Side-chain edits in a minibinder against a clostridial DUF3788 domain-containing protein

Target sequence: MNWNELFDSGNQPDMEQIGDYVASSLWDDLCSHLEQEYKTVPKIEYSRCSMQPGWNVKYKKGGRALCTLYPAEGYYTCMVSIGSREAVEAEMLLEACTRYVKELYHNAGCLNGSRWLMIDVTDGDILTDVMELIGTRVQKKAGVAGKAAL

Starting binder sequence: MEISEEELEKIAEDIYYLAKMYFYQFEDEYGKEFDFSEKEKKKLKEVIKSQIRKYIKEGGIGIEDFKLSGYPNKVLEEILKIAFEEAIKLLQ

Here is the predicted structure of the unmutated complex.
């Protein structure tokens, strides 16, 4: 049974139910990493986009999107945006990434200065790449939320 | 090749929701959600439909090129860029 048949828009799952459906330690590892490393909590939202329908999991930190997670059976897709602010750091990290992630980045179109990466997380090497790329989205400096003229 | 109004409406609806998925990534930059009234949604869909008609009329592009299946192709990326420009205008 596919994801949006099991949990339609009127039947929101909790994080335990999502994790049980995904049935992958790579899911638990990423969610724990995001929550512990960045002190953030998941937000479960419903997508009406036919490309990625159903309930997904969003993480934000400091007003910036870190990623969106789309559940599947035995794996998940992680969407990460790499904008102009983090592009140089991301491109340096890509040298050590899997061929899969490198190709996704180089083939991604640029929308308003940002690439979006739809990464299928199917093994630990890809998970490492995802964690590194999400890290580029996090500001290490205080108080930059665009309060001055950005 | 021609597209029926029903097919065009369905495809434009799908592309509108794909565009909203993209717009979410920029909400912090604008300090608000990209949430559109039905009137604004209609305006965005008309822009999308116009681009679809243009690509079909100019040839080499069929209805299957606008169906969402994995990563957006270059035609869809161009449409998304134009939709984003219109969305920014509607929110200003």
């Amino acid at each position: 049974m596919n994801w949006n048949e099991l949990f339609d828009s009127g039947n929101q799952p909790d994080m335990e139910q999502i994790g049980d459906y995904v049935a992958s330690s790579l899911w638990d590892d990423l969610c724990s990493h995001l929550e512990q490393e960045y002190k953030t909590v998941p937000k479960i939202e419903y997508s009406r986009c036919s490309m990625q329908p159903g309930w997904n999991v969003k993480y934000k930190k400091g007003g910036r999107a870190l990623c969106t997670l789309y559940p599947a059976e035995g794996y998940y897709t992680c969407m990460v945006s790499i904008g102009s602010r983090e592009a140089v750091e991301a491109e340096m990290l890509l040298e050590a990434c899997t061929r899969y992630v490198k190709e996704l980045y180089h083939n991604a179109g640029c929308l308003n200065g940002s690439r979006w990466l739809m990464i299928d997380v199917t093994d630990g090497d890809i998970l490492t790449d995802v964690m590194e790329l999400i890290g580029t989205r996090v500001q290490k400096k205080a108080g930059v939320a665009g309060k001055a003229a950005l | 090749m021609e597209i029926s109004e029903e097919e065009l409406e369905k495809i434009a609806e799908d592309i509108y929701y794909l565009a909203k998925m993209y717009f979410y990534q920029f909400e912090d930059e604008y300090g608000k959600e990209f949430d559109f009234s039905e009137k604004e949604k209609k305006k965005l869909k008309e822009v999308i439909k116009s681009q679809i008609r243009k690509y079909i009329k100019e040839g080499g592009i069929g209805i299957e090129d606008f169906k969402l299946s994995g990563y957006p192709n270059k035609v869809l990326e161009e449409i998304l860029k134009i939709a984003f420009e219109e969305a920014i205008k509607l929110l200003q």

All structures and outcomes here reflect a computed picture of the interface, and none is a laboratory measurement.

Round 1. The edit Y24->W replaces a helix 1 tyrosine lying against target K58 and K60. The design ranks better, and W24 is kept. The tryptophan retains both lysines and reaches target A65, while binder L80 meets target W116. The broader ring probably covers the hydrocarbon stems of the lysines more fully.

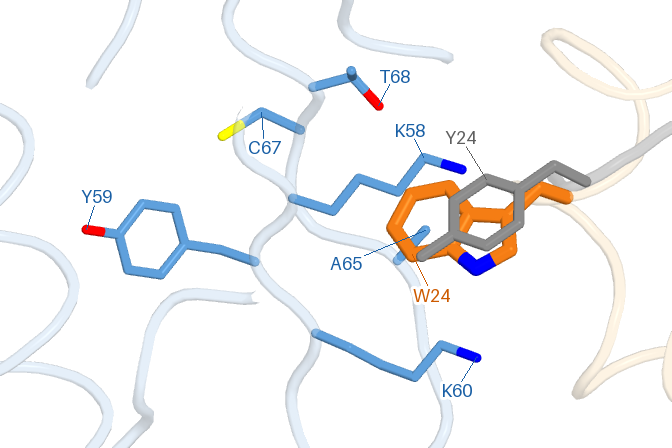
Y24->W near target K58, K60 and A65, with the old side chain gray, the new one orange and target residues blue. Only one of the repeated predictions is pictured each time, with dashes for its possible hydrogen bonds; the text counts only contacts that most of the models share.

Round 2. In G70->P/K81->E, the loop glycine only grazes target M51, and the helix 3 lysine rests on target L111. Predicted binding is improved, and both edits carry forward. P70 packs against target M118, while E81 keeps L111 and hydrogen-bonds to the backbone of target N112. A stiffer loop, the added bond or both could be responsible.

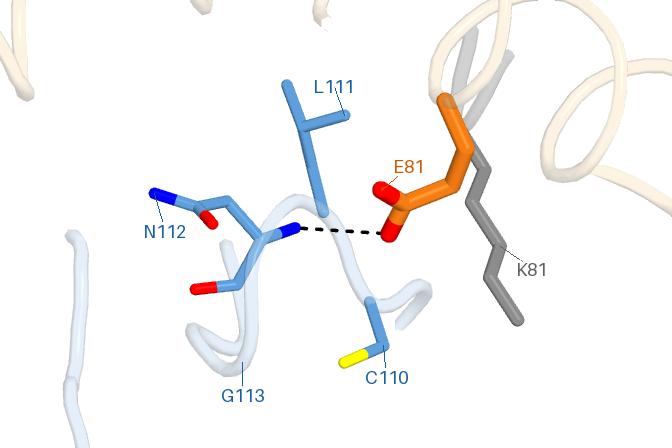
K81->E beside target C110, L111 and N112.

Round 3. The edits are D14->E/Y17->L/Q25->E/F84->M. In helix 1, D14 brushes target S50, Y17 covers R48 and C49, and Q25 touches M79 and hydrogen-bonds to S81; in helix 3, F84 lies on target N112. The set is predicted to weaken binding and is dropped. E14 gains hydrogen bonds to S50 and L17 keeps its partners, but E25 loses M79 and the bond to the S81 backbone, and M84 scarcely reaches N112. These losses may outweigh the gain.

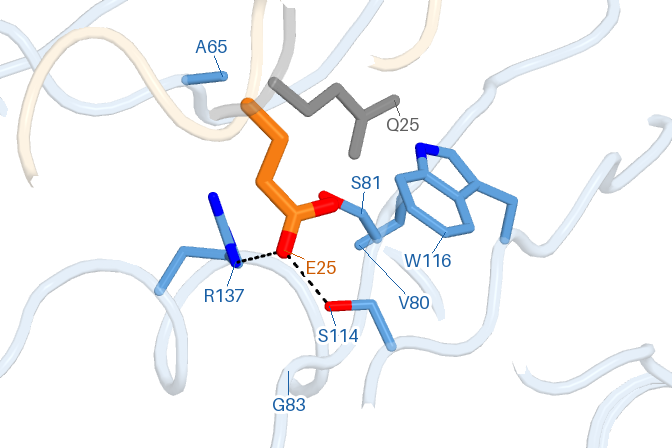
Q25->E among target S81, W116 and R137.

Round 4. L68->P changes a loop leucine that contacts target M51. Predicted binding is unchanged, so the leucine stays. Proline only skims target S50 and M51, suggesting that the leucine's packing contributes little.

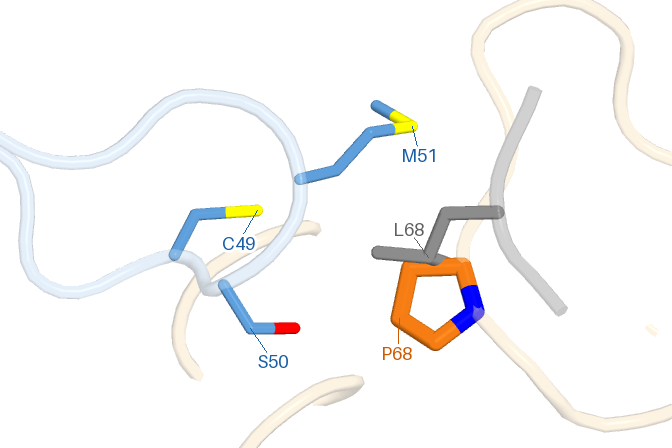
L68->P next to target C49, S50 and M51.

Round 5. With F26->M/E77->L, helix 1 gives up a ring touching target L111, N112 and S114, and helix 3 a hydrogen bond to the target C110 backbone. The pair is predicted to be harmless but no improvement, and is not adopted. M26 settles on target S114 and W116, and L77 on G109, perhaps offsetting the lost contacts.

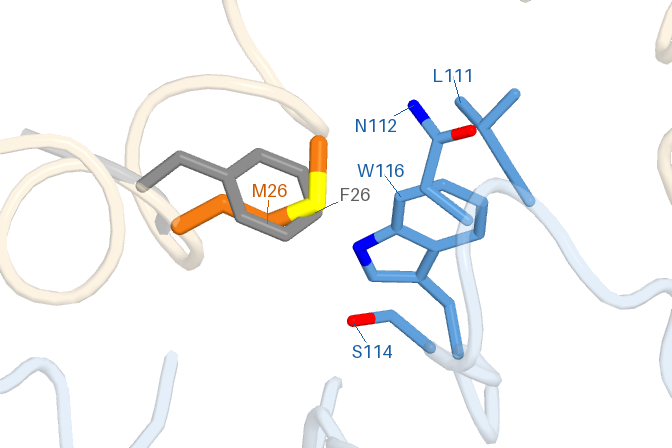
F26->M with target L111, N112, S114 and W116.

Round 6. L18->Y alters a helix 1 leucine resting on target C49. This edit is expected to help and joins the best design so far. Y18 spans target C49 and M51, and binder W24 gains a hydrogen bond to target T68. Aromatic rings pair well with sulfur-containing side chains, which may explain the gain.

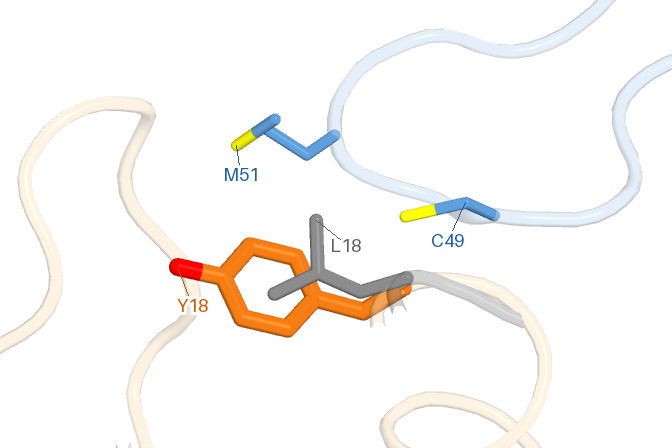
L18->Y beside target C49 and M51.

Round 7. Y22->V/F26->M replaces two helix 1 rings. Y22 contacts target M79 and W116, hydrogen-bonding to the latter, while F26 touches L111, N112 and S114. The variant ranks worse and is set aside. V22 retains only packing on W116, and M26 exchanges N112 for W116, although binder Y18 takes over the hydrogen bond. Removing both rings together may leave this hydrophobic patch underfilled.

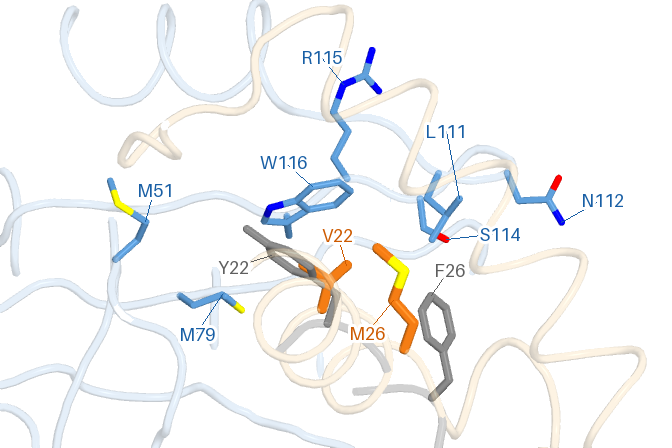
Y22->V/F26->M near target M79, L111, S114 and W116.

Round 8. The edits are Y17->H/M21->R/F26->N/P72->D. In helix 1, Y17 covers target R48 and C49, M21 nestles among C49, M51, Q52 and Y70, and F26 lies on L111, N112 and S114. The binder's loop residue P72 meets target G109 and W116. Predicted binding is sharply reduced, and none is retained. The binder shifts position: H17 and D72 have no stable partner, R21 moves to target W116, and N26 hydrogen-bonds to R137. Putting polar groups into several largely nonpolar contacts probably unseats it.

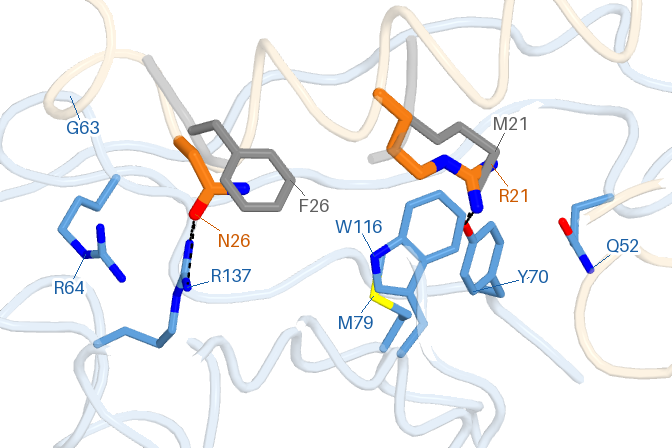
M21->R/F26->N near target Y70, W116 and R137, with the old binder superimposed on the new pose.

Round 9. M21->V/S69->W changes the methionine lodged among target C49, M51, Q52 and Y70, along with a loop serine at the fringe of M51. The design ranks far worse and is discarded. V21 touches only target M79, while W69 spreads over Q52, Y70, T77 and M118. Valine may be too short for the site, or tryptophan may crowd it; its many new contacts do not rescue the design.

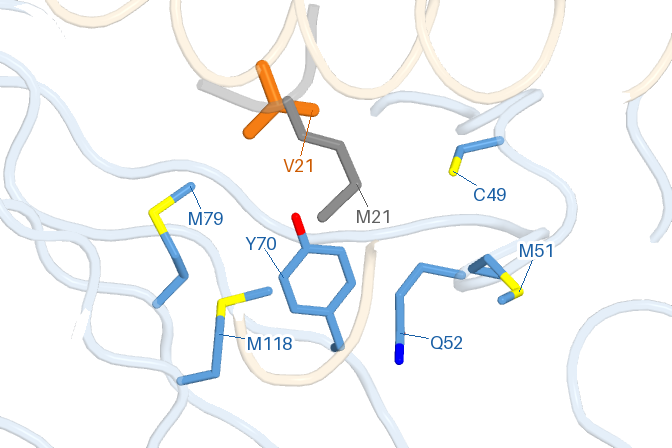
M21->V with target C49, M51, Q52, Y70 and M79.

Round 10. L68->P/Y71->Q edits the loop, where L68 touches target M51, and Y71 lies along L104, N107 and A108 and hydrogen-bonds to the M118 backbone. Together they are predicted to strengthen binding, and both are kept. P68 now meets target C49, and Q71 retains only N107. The reduced contact does not explain the gain. Round 4 hints that Q71 matters more, but the proline was tested there without Y18.

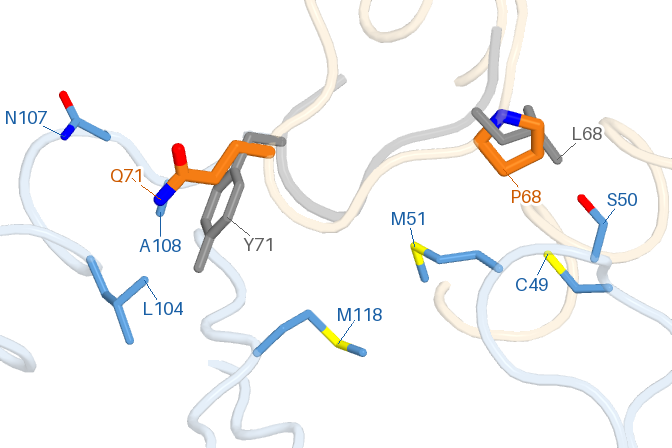
L68->P/Y71->Q near target C49, M51, N107 and A108.

Round 11. E29->K/I88->L changes residues in helices 1 and 3, neither in steady contact with the target. The pair is expected to hurt and is not taken up. The new residues also lack partners, while binder F23 and F26 lose target L111 and binder Y22 moves from M79 to L111. Any effect is presumably indirect, perhaps through the charge reversal.

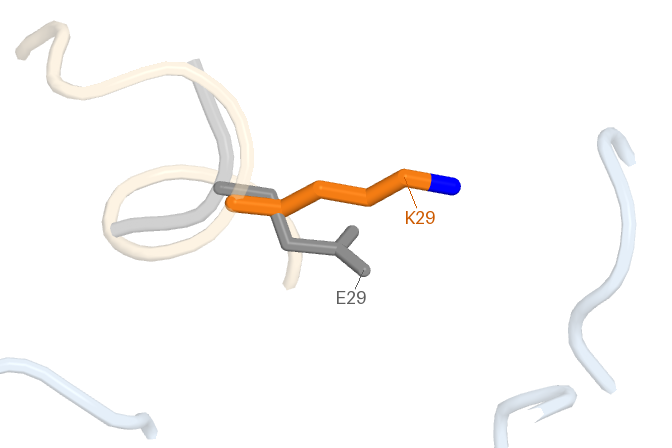
E29->K, with no target residue close enough to be drawn.

Round 12. I88->L is now made alone, at a helix 3 site with no lasting target contact. It is predicted to be harmless, and the best design so far stands. L88 likewise makes no steady contact, which points to E29->K as the likelier liability in round 11.

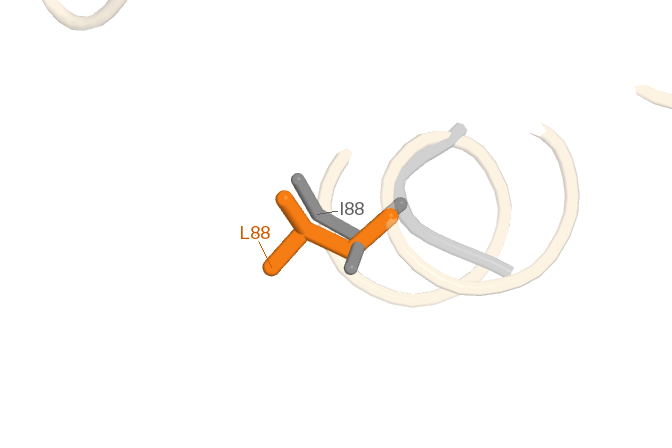
I88->L, with no target residue near enough to be shown.

Round 13. A83->Y/F84->L edits neighbors in helix 3: A83 has no stable target partner, whereas F84 covers target L111 and N112. Predicted binding is reduced, so both edits are dropped. Y83 finds no partner either, and L84 only brushes N112. Losing the ring's packing is a plausible cause, as in round 3, though the bulkier Y83 could also disturb the binder.

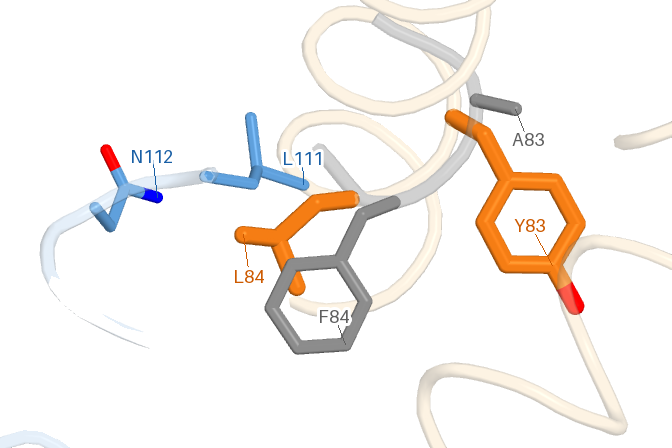
A83->Y/F84->L beside target L111 and N112.

Round 14. D28->L/E77->K removes two acids. D28, in helix 1, sits against target G63 and R64; E77, in helix 3, touches G109 and hydrogen-bonds to the C110 backbone. This is predicted to be very harmful and is rejected. L28 hardly reaches R64, and K77 moves to target L111, losing the bond. Since round 5 tolerated losing that bond, the missing acid near R64 or the added positive charge seems more likely to blame.

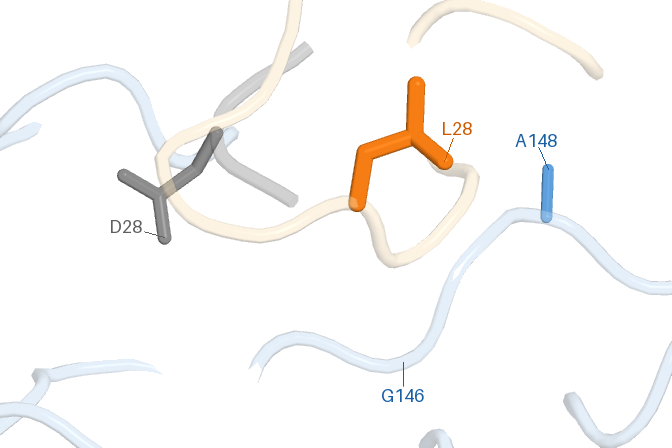
D28->L near target G146 and A148, with the old binder laid onto the new pose.

Round 15. The edits are D14->S/F26->L/E27->R/P70->I. In helix 1, D14 hydrogen-bonds to target S50, F26 touches L111, N112 and S114, and E27 forms a salt bridge with K60. In the loop, P70 rests on target M51 and M118. The variant ranks far worse, and nothing carries forward. I70 keeps its partners, but S14 loses the hydrogen bonds, L26 holds only L111, and R27 puts a positive charge beside K60. That repulsion probably compounds the other losses.

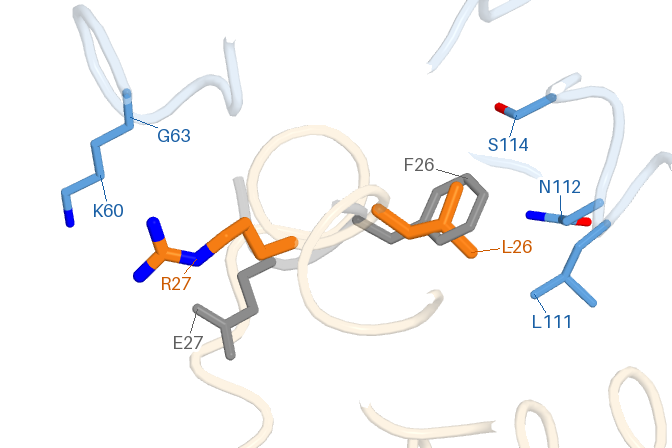
F26->L/E27->R near target K60, L111, N112 and S114.

Round 16. The edits are Y17->D/Y22->V/G62->P/I88->L. In helix 1, Y17 covers target R48 and C49, and Y22 contacts M79 and W116, with a hydrogen bond to W116. Binder G62, in a loop, and I88 have no steady target partners. Predicted binding is improved, and all four are kept. D17 retains both contacts, V22 stays on W116, and P62 and L88 remain without partners. Binder Y18 now hydrogen-bonds to target W116, and binder Q25 reaches target T68 and M79. An acid near R48, a stiffer loop or retaining F26 beside V22 might explain the contrast with round 7, but none is tested alone.

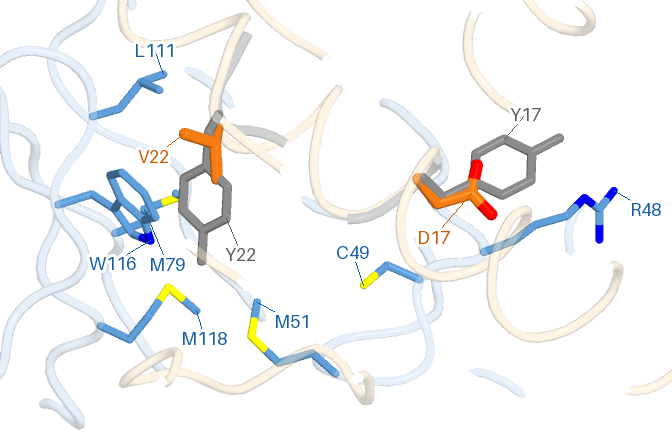
Y17->D/Y22->V near target R48, C49, M79 and W116.

The round 16 design is the overall best, ranking far better than the start with a confidently predicted interface.

Final binder sequence: MEISEEELEKIAEDIYDYAKMVFWQFEDEYGKEFDFSEKEKKKLKEVIKSQIRKYIKEGGIPIEDFKPSPQPNKVLEEILEIAFEEALKLLQ

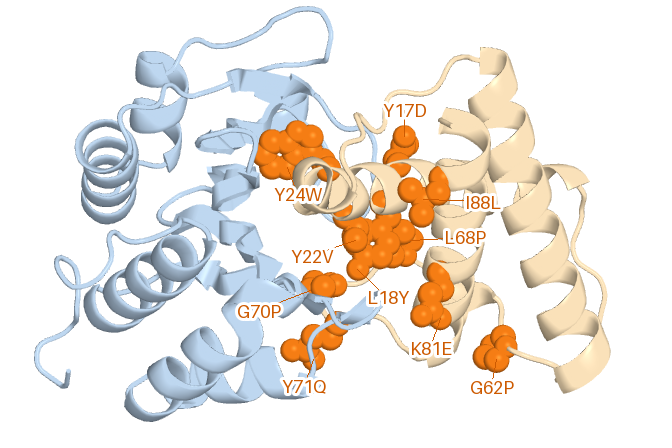
The final complex, with the target pale blue, the binder pale orange and side chains that differ from the start as orange spheres.

The predictions favor an interface carried mainly by binder helix 1, with the best-isolated support for large aromatics: tyrosine at 18 against target C49 and M51, and tryptophan at 24 across K58, K60 and A65. Grouped edits suggest keeping a long nonpolar side chain at 21 near target Y70, hydrophobic residues at 22 and 26 over W116, and a glutamine at 25 to hydrogen-bond with T68 and S81. Away from that helix, the favored design has proline at 70 on target M51 and M118, and phenylalanine at 84 on L111.

Around this packing, the predictions favor acids. Binder D14 hydrogen-bonds to target S50, E27 pairs with K60, D28 with R64 and R85, and E29 with R64 and R137, despite lying near target E86. The changes to avoid, each seen only alongside other edits, are positive charge at binder 21, 27, 29 or 77, shortening M21, and removing the acid at 28 or the ring at 84.